# Substitutions in a nanobody against ribonuclease VapC

The target, bacterial ribonuclease VapC: MIVDTSAIMAILLDEPERPSFVAMLAQTTLPRISAGSWIELAAVQGRGNRDFRHALERLVTEFGLRVEPVSTEQARIGAEAYRTYGQGSGHRARLNFGDCFAYALARESAEPLLFKGDDFGHTDVRAA

The starting binder, a nanobody: QVQLVETGGGSVQAGDSLTLSCAASERTDSLIVMGWYRQVPGKEREPVAALITEDGKENYADSVEGRFTISRDNAKNTMYLRMSSLKPEDTAVYYCAAVYDISGGLLGLYWGQGTQVTVSS

Co-folded model of the target and the binder:
Amino acid sequence: MIVDTSAIMAILLDEPERPSFVAMLAQTTLPRISAGSWIELAAVQGRGNRDFRHALERLVTEFGLRVEPVSTEQARIGAEAYRTYGQGSGHRARLNFGDCFAYALARESAEPLLFKGDDFGHTDVRAA
Amino acid sequence: QVQLVETGGGSVQAGDSLTLSCAASERTDSLIVMGWYRQVPGKEREPVAALITEDGKENYADSVEGRFTISRDNAKNTMYLRMSSLKPEDTAVYYCAAVYDISGGLLGLYWGQGTQVTVSS
């Protein structure tokens, strides 16, 4: 199972999806996140007065979340995904730059993606 | 610190029923998820069933759906796995697991010691 930035943020911000996403992480032997999505986590953090770095580190160690490098093949997949599903493509998915890293890892590995919201649901990625 | 204690394991015949119990030692109000896992020697631990405490949503592995039922007794701080129509393939060590919301938004994952279930043909 591949994990998008949006799913991690839902857990860290205690959004309504938190219990179901935690359950899915607990039931997964090897959950993985793209290094691109990992950097995006830093960019989108900064809401509230909580230090998410400690909570994120704990989540990684408790659930065995693995950060995966972005390969050349993932870069090709992600670039094509942006052309097909990206903002300005006319596609209803309307993926942003950060989404393409999670998409690319999920497609390269042929694994389902855990995410919040509707964008990836309009692509050919399997939802977790 | 949370302690989980599994009970109710044993040896049964194919087609029999068995109920596993998991007693948690601490506060139920911070418990997010409880679940059952199983492990056959030489294989990876696999999920069996899970219960989300907030809304009571239940999840099952495909191999046990329709045969196993997860439930919770909040008053006793105990989770159950009712296993019916047991098969030899259900033979494993069964583990209880729980995820707690630790103050400050941190999560804690806790495991029991496991209980053996053996199903003879």

The site is helical and includes target Arg18 to Gln27, along with His54, Ala55, Arg58, Glu62 and Phe63. Numbering runs sequentially along each chain and follows no antibody scheme.

All structures and binding effects are computed predictions, not measurements. Each design makes substitutions in the parent sequence, the best binder so far, and is compared with it.

## T53V+S103G

Problem: Is T53V+S103G worth making in the binder?

Solution: Probably, yes. A gain in binding is predicted. Neither position 53 in CDR2 nor 103 in CDR3 touches the target steadily, before or after, but binder Ile102 now meets target Arg58. Glycine may let the loop settle closer, though neither substitution is tested alone. This design becomes the parent sequence.

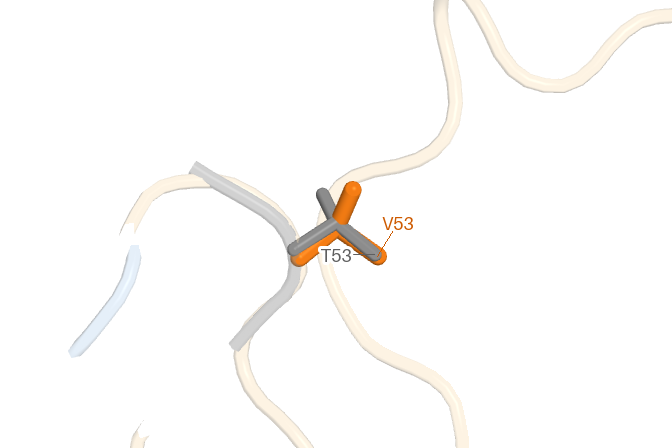
T53V, with the old side chain gray and the new orange; target residues, otherwise blue, are too distant to draw. These views use one predicted model apiece and draw its polar contacts as dashes; the discussion ignores those that don't recur across predictions.

## G104D

Problem: Does G104D reduce binding to the target?

Solution: No, predicted binding holds. Neither glycine nor aspartate at this CDR3 position makes steady contact, which may be why the charge is tolerated. Binder Ile32 and Val33 pick up target Val22 without evident benefit, and the parent sequence stays.

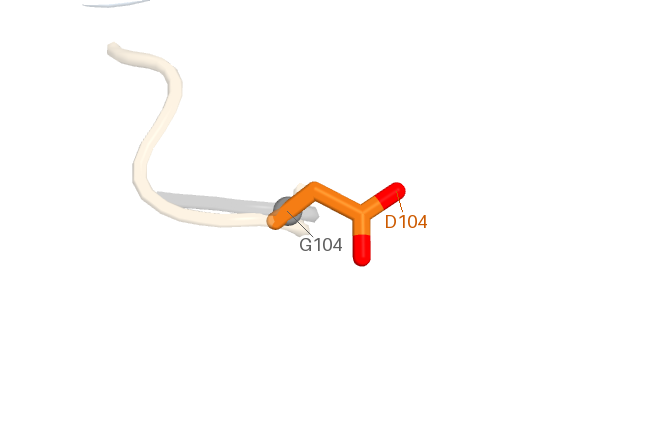
G104D, with no target residue near enough to show.

## E54S+G104D

Problem: With E54S+G104D, does the binder become less sticky toward the target?

Solution: No, it is predicted to be about equally sticky. In CDR2, Ser54 only grazes target Pro19, as Glu54 does, and binder position 104 still lacks a steady partner. Neither substitution is kept.

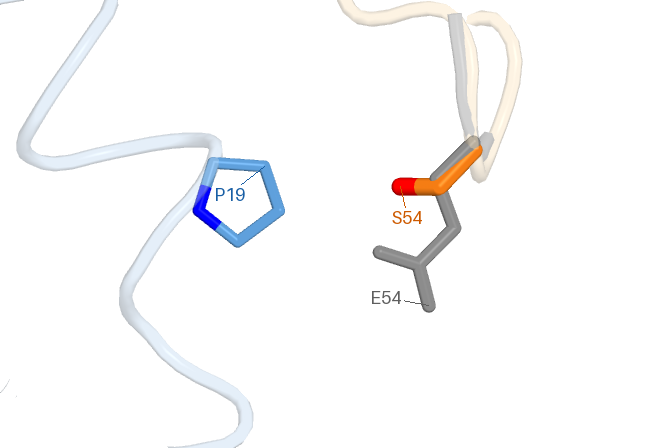
E54S beside target Pro19.

## V33F

Problem: Quick question: does V33F make the binder bind better?

Solution: Yes, predicted binding goes up. In CDR1, Val33 rests on target Ala23, while Phe33 also reaches Ala26 and Gln27. Binder Ile32 gains target Val22 too. The small alanines probably leave room for a broad ring to cover more nonpolar surface. Phe33 joins the parent sequence.

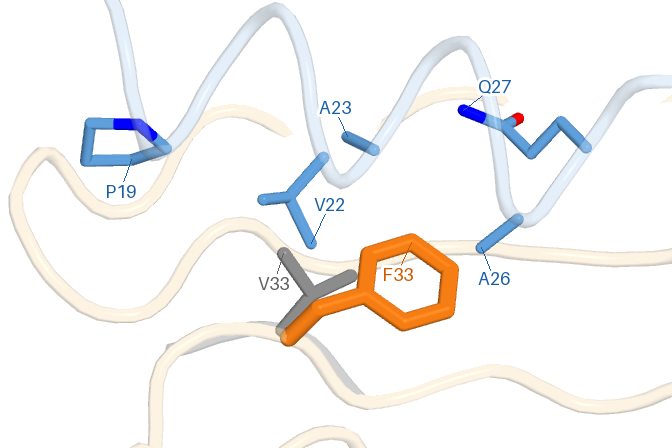
V33F with target Pro19, Val22, Ala23, Ala26 and Gln27.

## T28S

Problem: Is T28S worth making?

Solution: Not for binding; no real change is expected. Serine removes a methyl group from a CDR1 position that has no lasting target contact in either form. The parent sequence keeps Thr28.

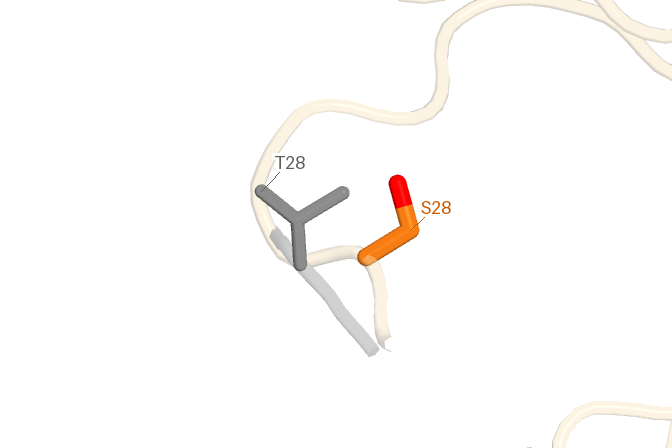
T28S, with no target residue within drawing range.

## L107F

Problem: Does L107F reduce binding to the target?

Solution: Yes, predicted binding drops sharply. In CDR3, Leu107 lies against target Phe63 and makes a backbone hydrogen bond to target Arg58. Phenylalanine trades both for contacts with target Ile11, Arg18 and Val22, while binder Ile32 loses Val22. The ring seems too bulky to sit as leucine does, so Leu107 stays.

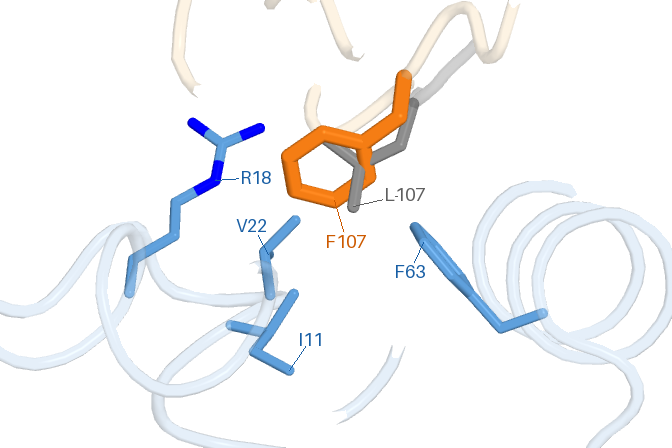
L107F among target Ile11, Arg18, Val22 and Phe63.

## L109S

Problem: With L109S, does the binder become less sticky?

Solution: Yes, it is predicted to be far less sticky. Leu109 in CDR3 leans on target Glu62 and hydrogen-bonds to it through the backbone. Serine keeps that bond and adds another, but loses the packing. A hydrogen bond that competes with water apparently cannot replace leucine's nonpolar bulk. Leu109 remains.

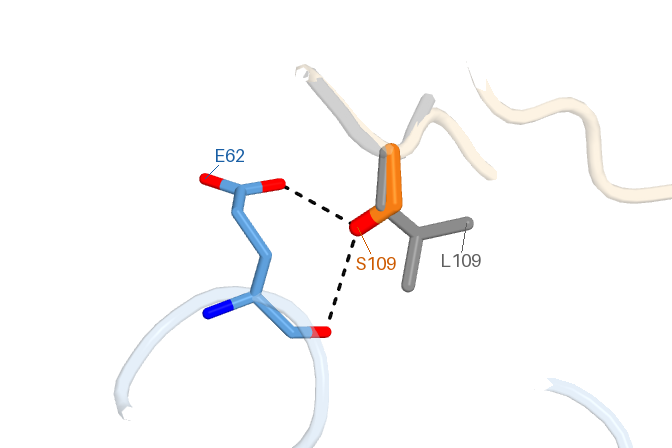
L109S beside target Glu62.

## E54S+G104D with Phe33

Problem: Does E54S+G104D improve binding now that the parent sequence carries Phe33?

Solution: No, predicted binding stays about the same. Binder position 54 still only brushes target Pro19, and binder position 104 has no steady contact either way. The pair is again left out.

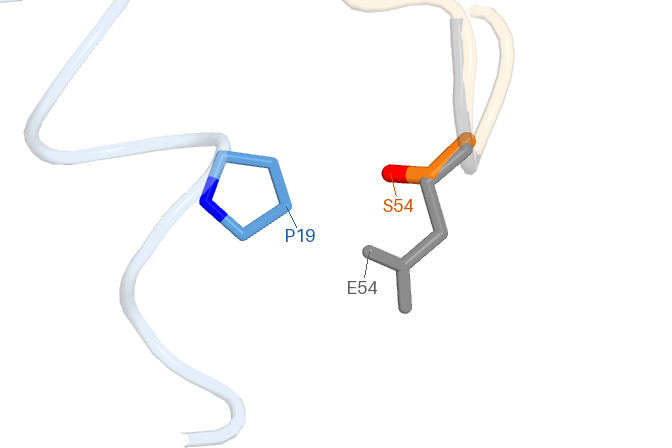
E54S near target Pro19.

## L106Y+G108P

Problem: Is L106Y+G108P worth making in CDR3?

Solution: Probably not; binding is predicted to fall steeply. Tyr106 covers target His54, Ala55 and Arg58, as leucine does. Gly108 skims target Arg58 and Glu62, but proline skims only Glu62, and binder Leu107 loses its backbone bond to Arg58. Proline's rigidity may distort the loop, although tyrosine could also contribute. Neither is kept.

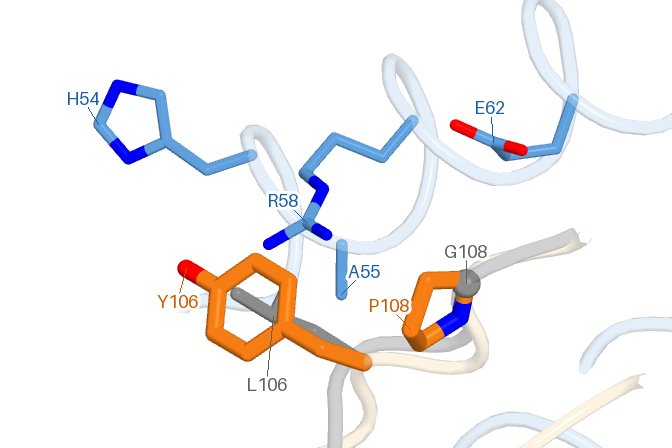
L106Y+G108P with target His54, Ala55, Arg58 and Glu62.

## D101Y

Problem: Does D101Y reduce binding to the target?

Solution: Yes, a large reduction is predicted. Asp101 in CDR3 forms a salt bridge with target Arg18, whereas neutral tyrosine merely rests against it. Binder Leu107 also gains contact with that arginine, but packing seems a poor exchange for paired charges. Asp101 stays.

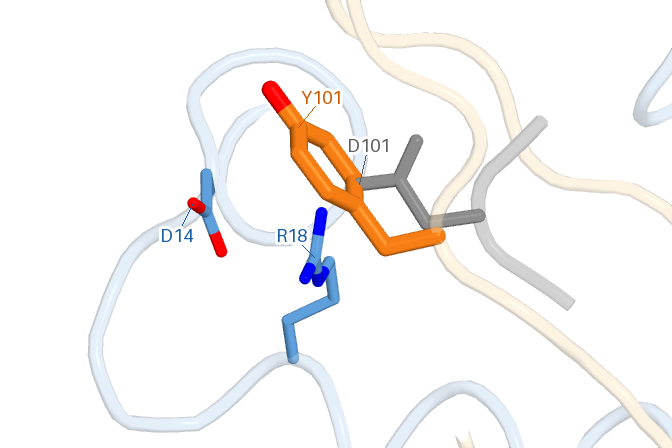
D101Y with target Asp14 and Arg18.

## I52D+L107Q

Problem: With I52D+L107Q, does the binder become less sticky?

Solution: Yes, it is expected to be much less sticky. In the parent sequence, Ile52 in CDR2 covers target Pro19, Ser20 and Ala23, and Leu107 engages target Arg58 and Phe63. The variant cannot be placed reliably, so its contacts are unknown. Polar groups plausibly suit these largely nonpolar patches badly, but the two effects cannot be separated. Both substitutions are dropped.

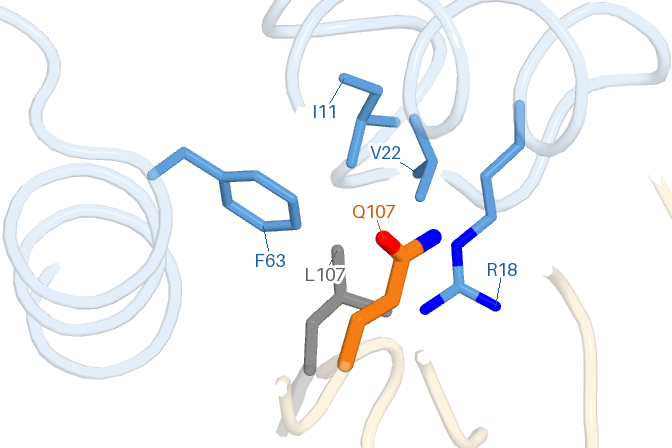
L107Q laid onto the earlier design's pose, with target Ile11, Arg18, Val22 and Phe63.

## I52M+I102L

Problem: Quick question: does I52M+I102L make the binder bind better?

Solution: No, it is predicted to bind worse. Met52 retains target Ala23 but loses Pro19 and Ser20, and Leu102 scarcely reaches target Arg58, which Ile102 lies against. A new contact between binder Glu44 and target Thr29 does not compensate. Both replacements are hydrophobic, so shape probably matters at one or both positions. The isoleucines stay.

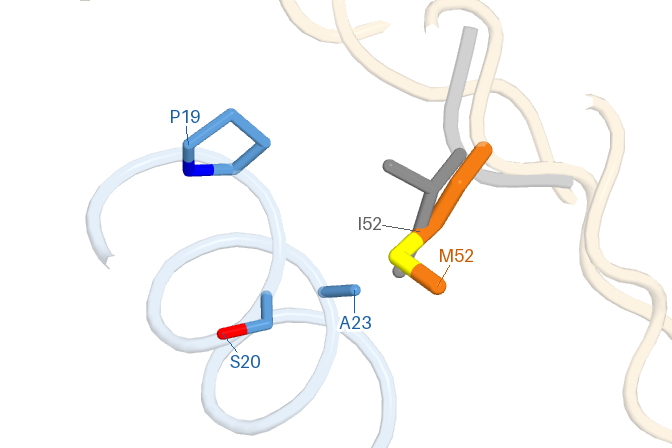
I52M with target Pro19, Ser20 and Ala23.

## F33D

Problem: Is F33D worth making?

Solution: Probably not; a large loss of binding is predicted. Binder Phe33 spans target Ala23, Ala26 and Gln27, while the aspartate variant yields no trustworthy bound arrangement. A short, charged side chain would likely shed water beside the alanines without gaining a charged partner. Phe33 remains.

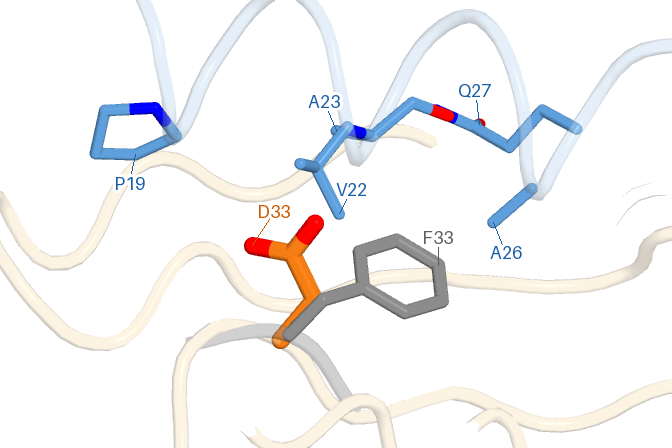
F33D laid onto the earlier design's pose, with target residues including Ala23, Ala26 and Gln27.

## E54F

Problem: Does E54F reduce binding to the target?

Solution: Yes, predicted binding falls. Phe54 settles against target Pro19, which glutamate hardly reaches, and binder Leu107 gains target Arg18. However, binder Ile52 loses target Ser20, suggesting that the ring disturbs neighboring CDR2 packing. Glu54 stays.

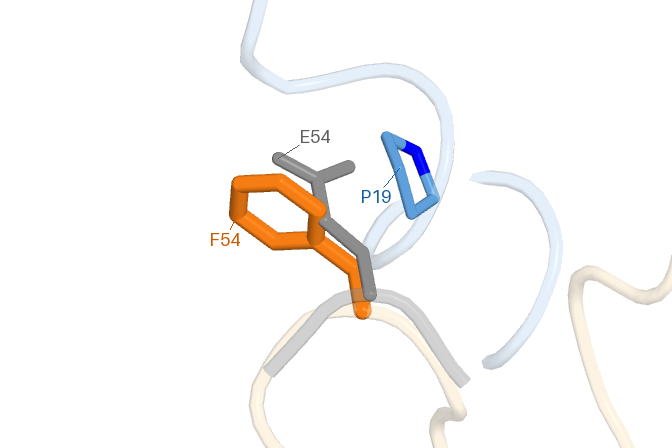
E54F beside target Pro19.

## I52Y+V99A

Problem: With I52Y+V99A, does the binder become less sticky?

Solution: Yes, far less sticky, by prediction. Tyr52 keeps isoleucine's target partners. In CDR3, Val99 sits against target Val22 and Phe63, but alanine only grazes Val22.

Other contacts shift: binder Phe33 trades target Gln27 for Val22, which binder Ile32 loses. Binder Tyr37 gives up its hydrogen bond to the target Ala26 backbone and meets Gln27, while binder Leu109 gains Ala26. A cavity at 99, crowding at 52, or both could be responsible. Neither substitution is kept.

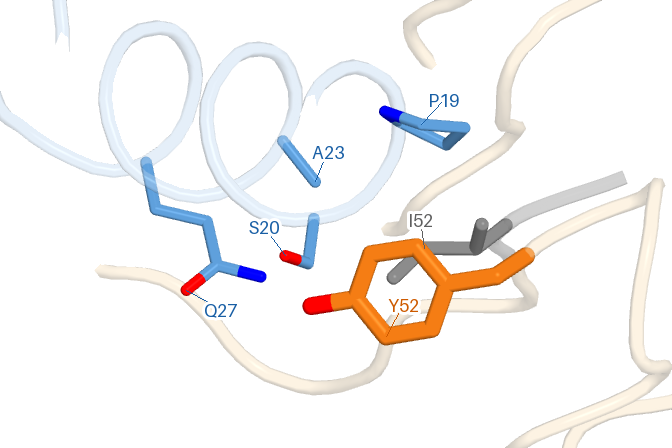
I52Y with target Pro19, Ser20, Ala23 and Gln27.

## F33V+V53A

Problem: Does F33V+V53A make the binder bind better?

Solution: No, weaker binding is predicted. Val33 touches target Val22 and Ala23 but lacks the ring's reach to Ala26 and Gln27. Binder position 53 has no steady contact either way. This agrees with the earlier V33F result, though V53A may contribute. The parent sequence is unchanged.

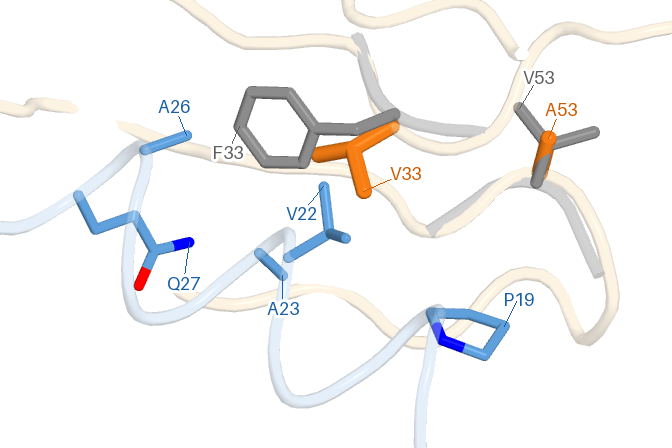
F33V+V53A with target Pro19, Val22, Ala23, Ala26 and Gln27.

## I52T+D101N

Problem: Is I52T+D101N worth making?

Solution: Probably not; binding is predicted to fall. The smaller Thr52 holds target Ala23 but loses Pro19 and Ser20, and Asn101 replaces the salt bridge to target Arg18 with a hydrogen bond. Binder Gly105 adds a backbone bond to Arg18, and binder Leu107 gains target Arg18 and Val22. These apparently fail to offset the lost packing, the lost charge, or both. The pair is dropped.

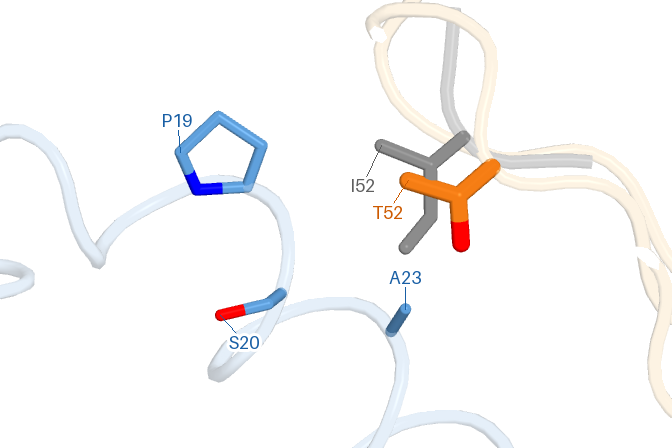
I52T with target Pro19, Ser20 and Ala23.

## E54W

Problem: Does E54W reduce binding to the target?

Solution: Yes, predicted binding falls greatly. Like phenylalanine, tryptophan turns a glancing touch on target Pro19 into real contact, while binder Leu107 gains target Arg18 and binder Ile52 loses target Ser20. These contacts do not explain why tryptophan fares worse, but bulk may, since small serine is tolerated. Glu54 stays.

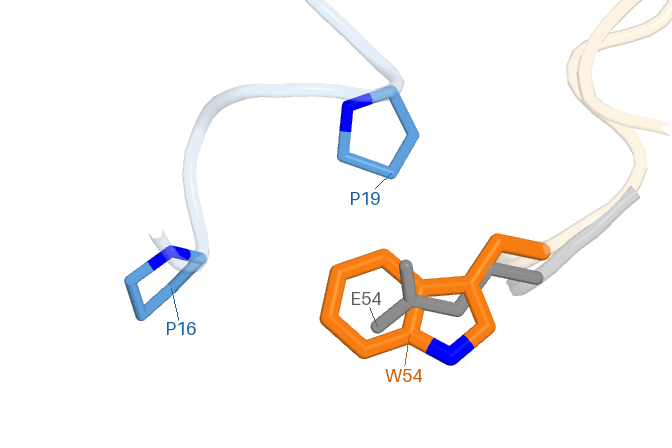
E54W with target Pro16 and Pro19.

## The final design and what VapC wants

The best design is V33F+T53V+S103G, with a confidently modelled interface and predicted binding far better than at the start.

Its sequence: QVQLVETGGGSVQAGDSLTLSCAASERTDSLIFMGWYRQVPGKEREPVAALIVEDGKENYADSVEGRFTISRDNAKNTMYLRMSSLKPEDTAVYYCAAVYDIGGGLLGLYWGQGTQVTVSS

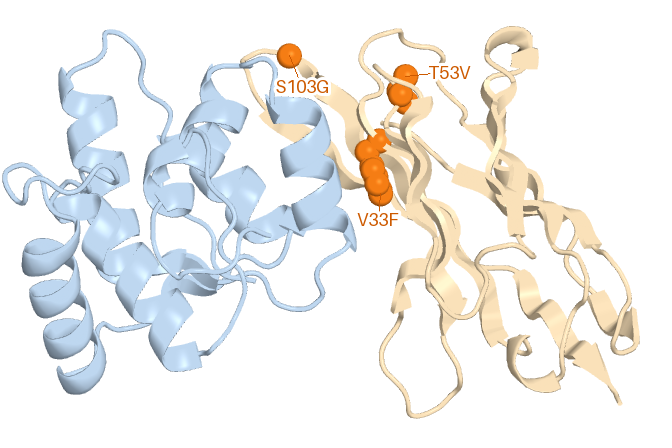
The final complex, with the target pale blue, the binder pale orange and the side chains changed by V33F+T53V+S103G as orange spheres.

The predictions favor well-fitted hydrophobic side chains against the target's helices. Binder position 33 does best with phenylalanine over target Ala23, Ala26 and Gln27, and binder positions 107 and 109 with leucines against target Phe63 and Glu62. Binder Ile52, Val99, Ile102 and Leu106 extend this surface, though they are tested only in paired substitutions.

The favored polar contacts are binder Asp101's salt bridge to target Arg18, the CDR3 backbone bonds to target Arg58 and Glu62, and binder Tyr37's bond to the target Ala26 backbone. Binder positions 28 and 104 tolerate the changes tried.

In the binder, the predictions argue against aromatic rings at 54, 101 or 107, small polar replacements at 33 or 109, and possibly proline at 108. A new contact is seldom worth disturbing an established one.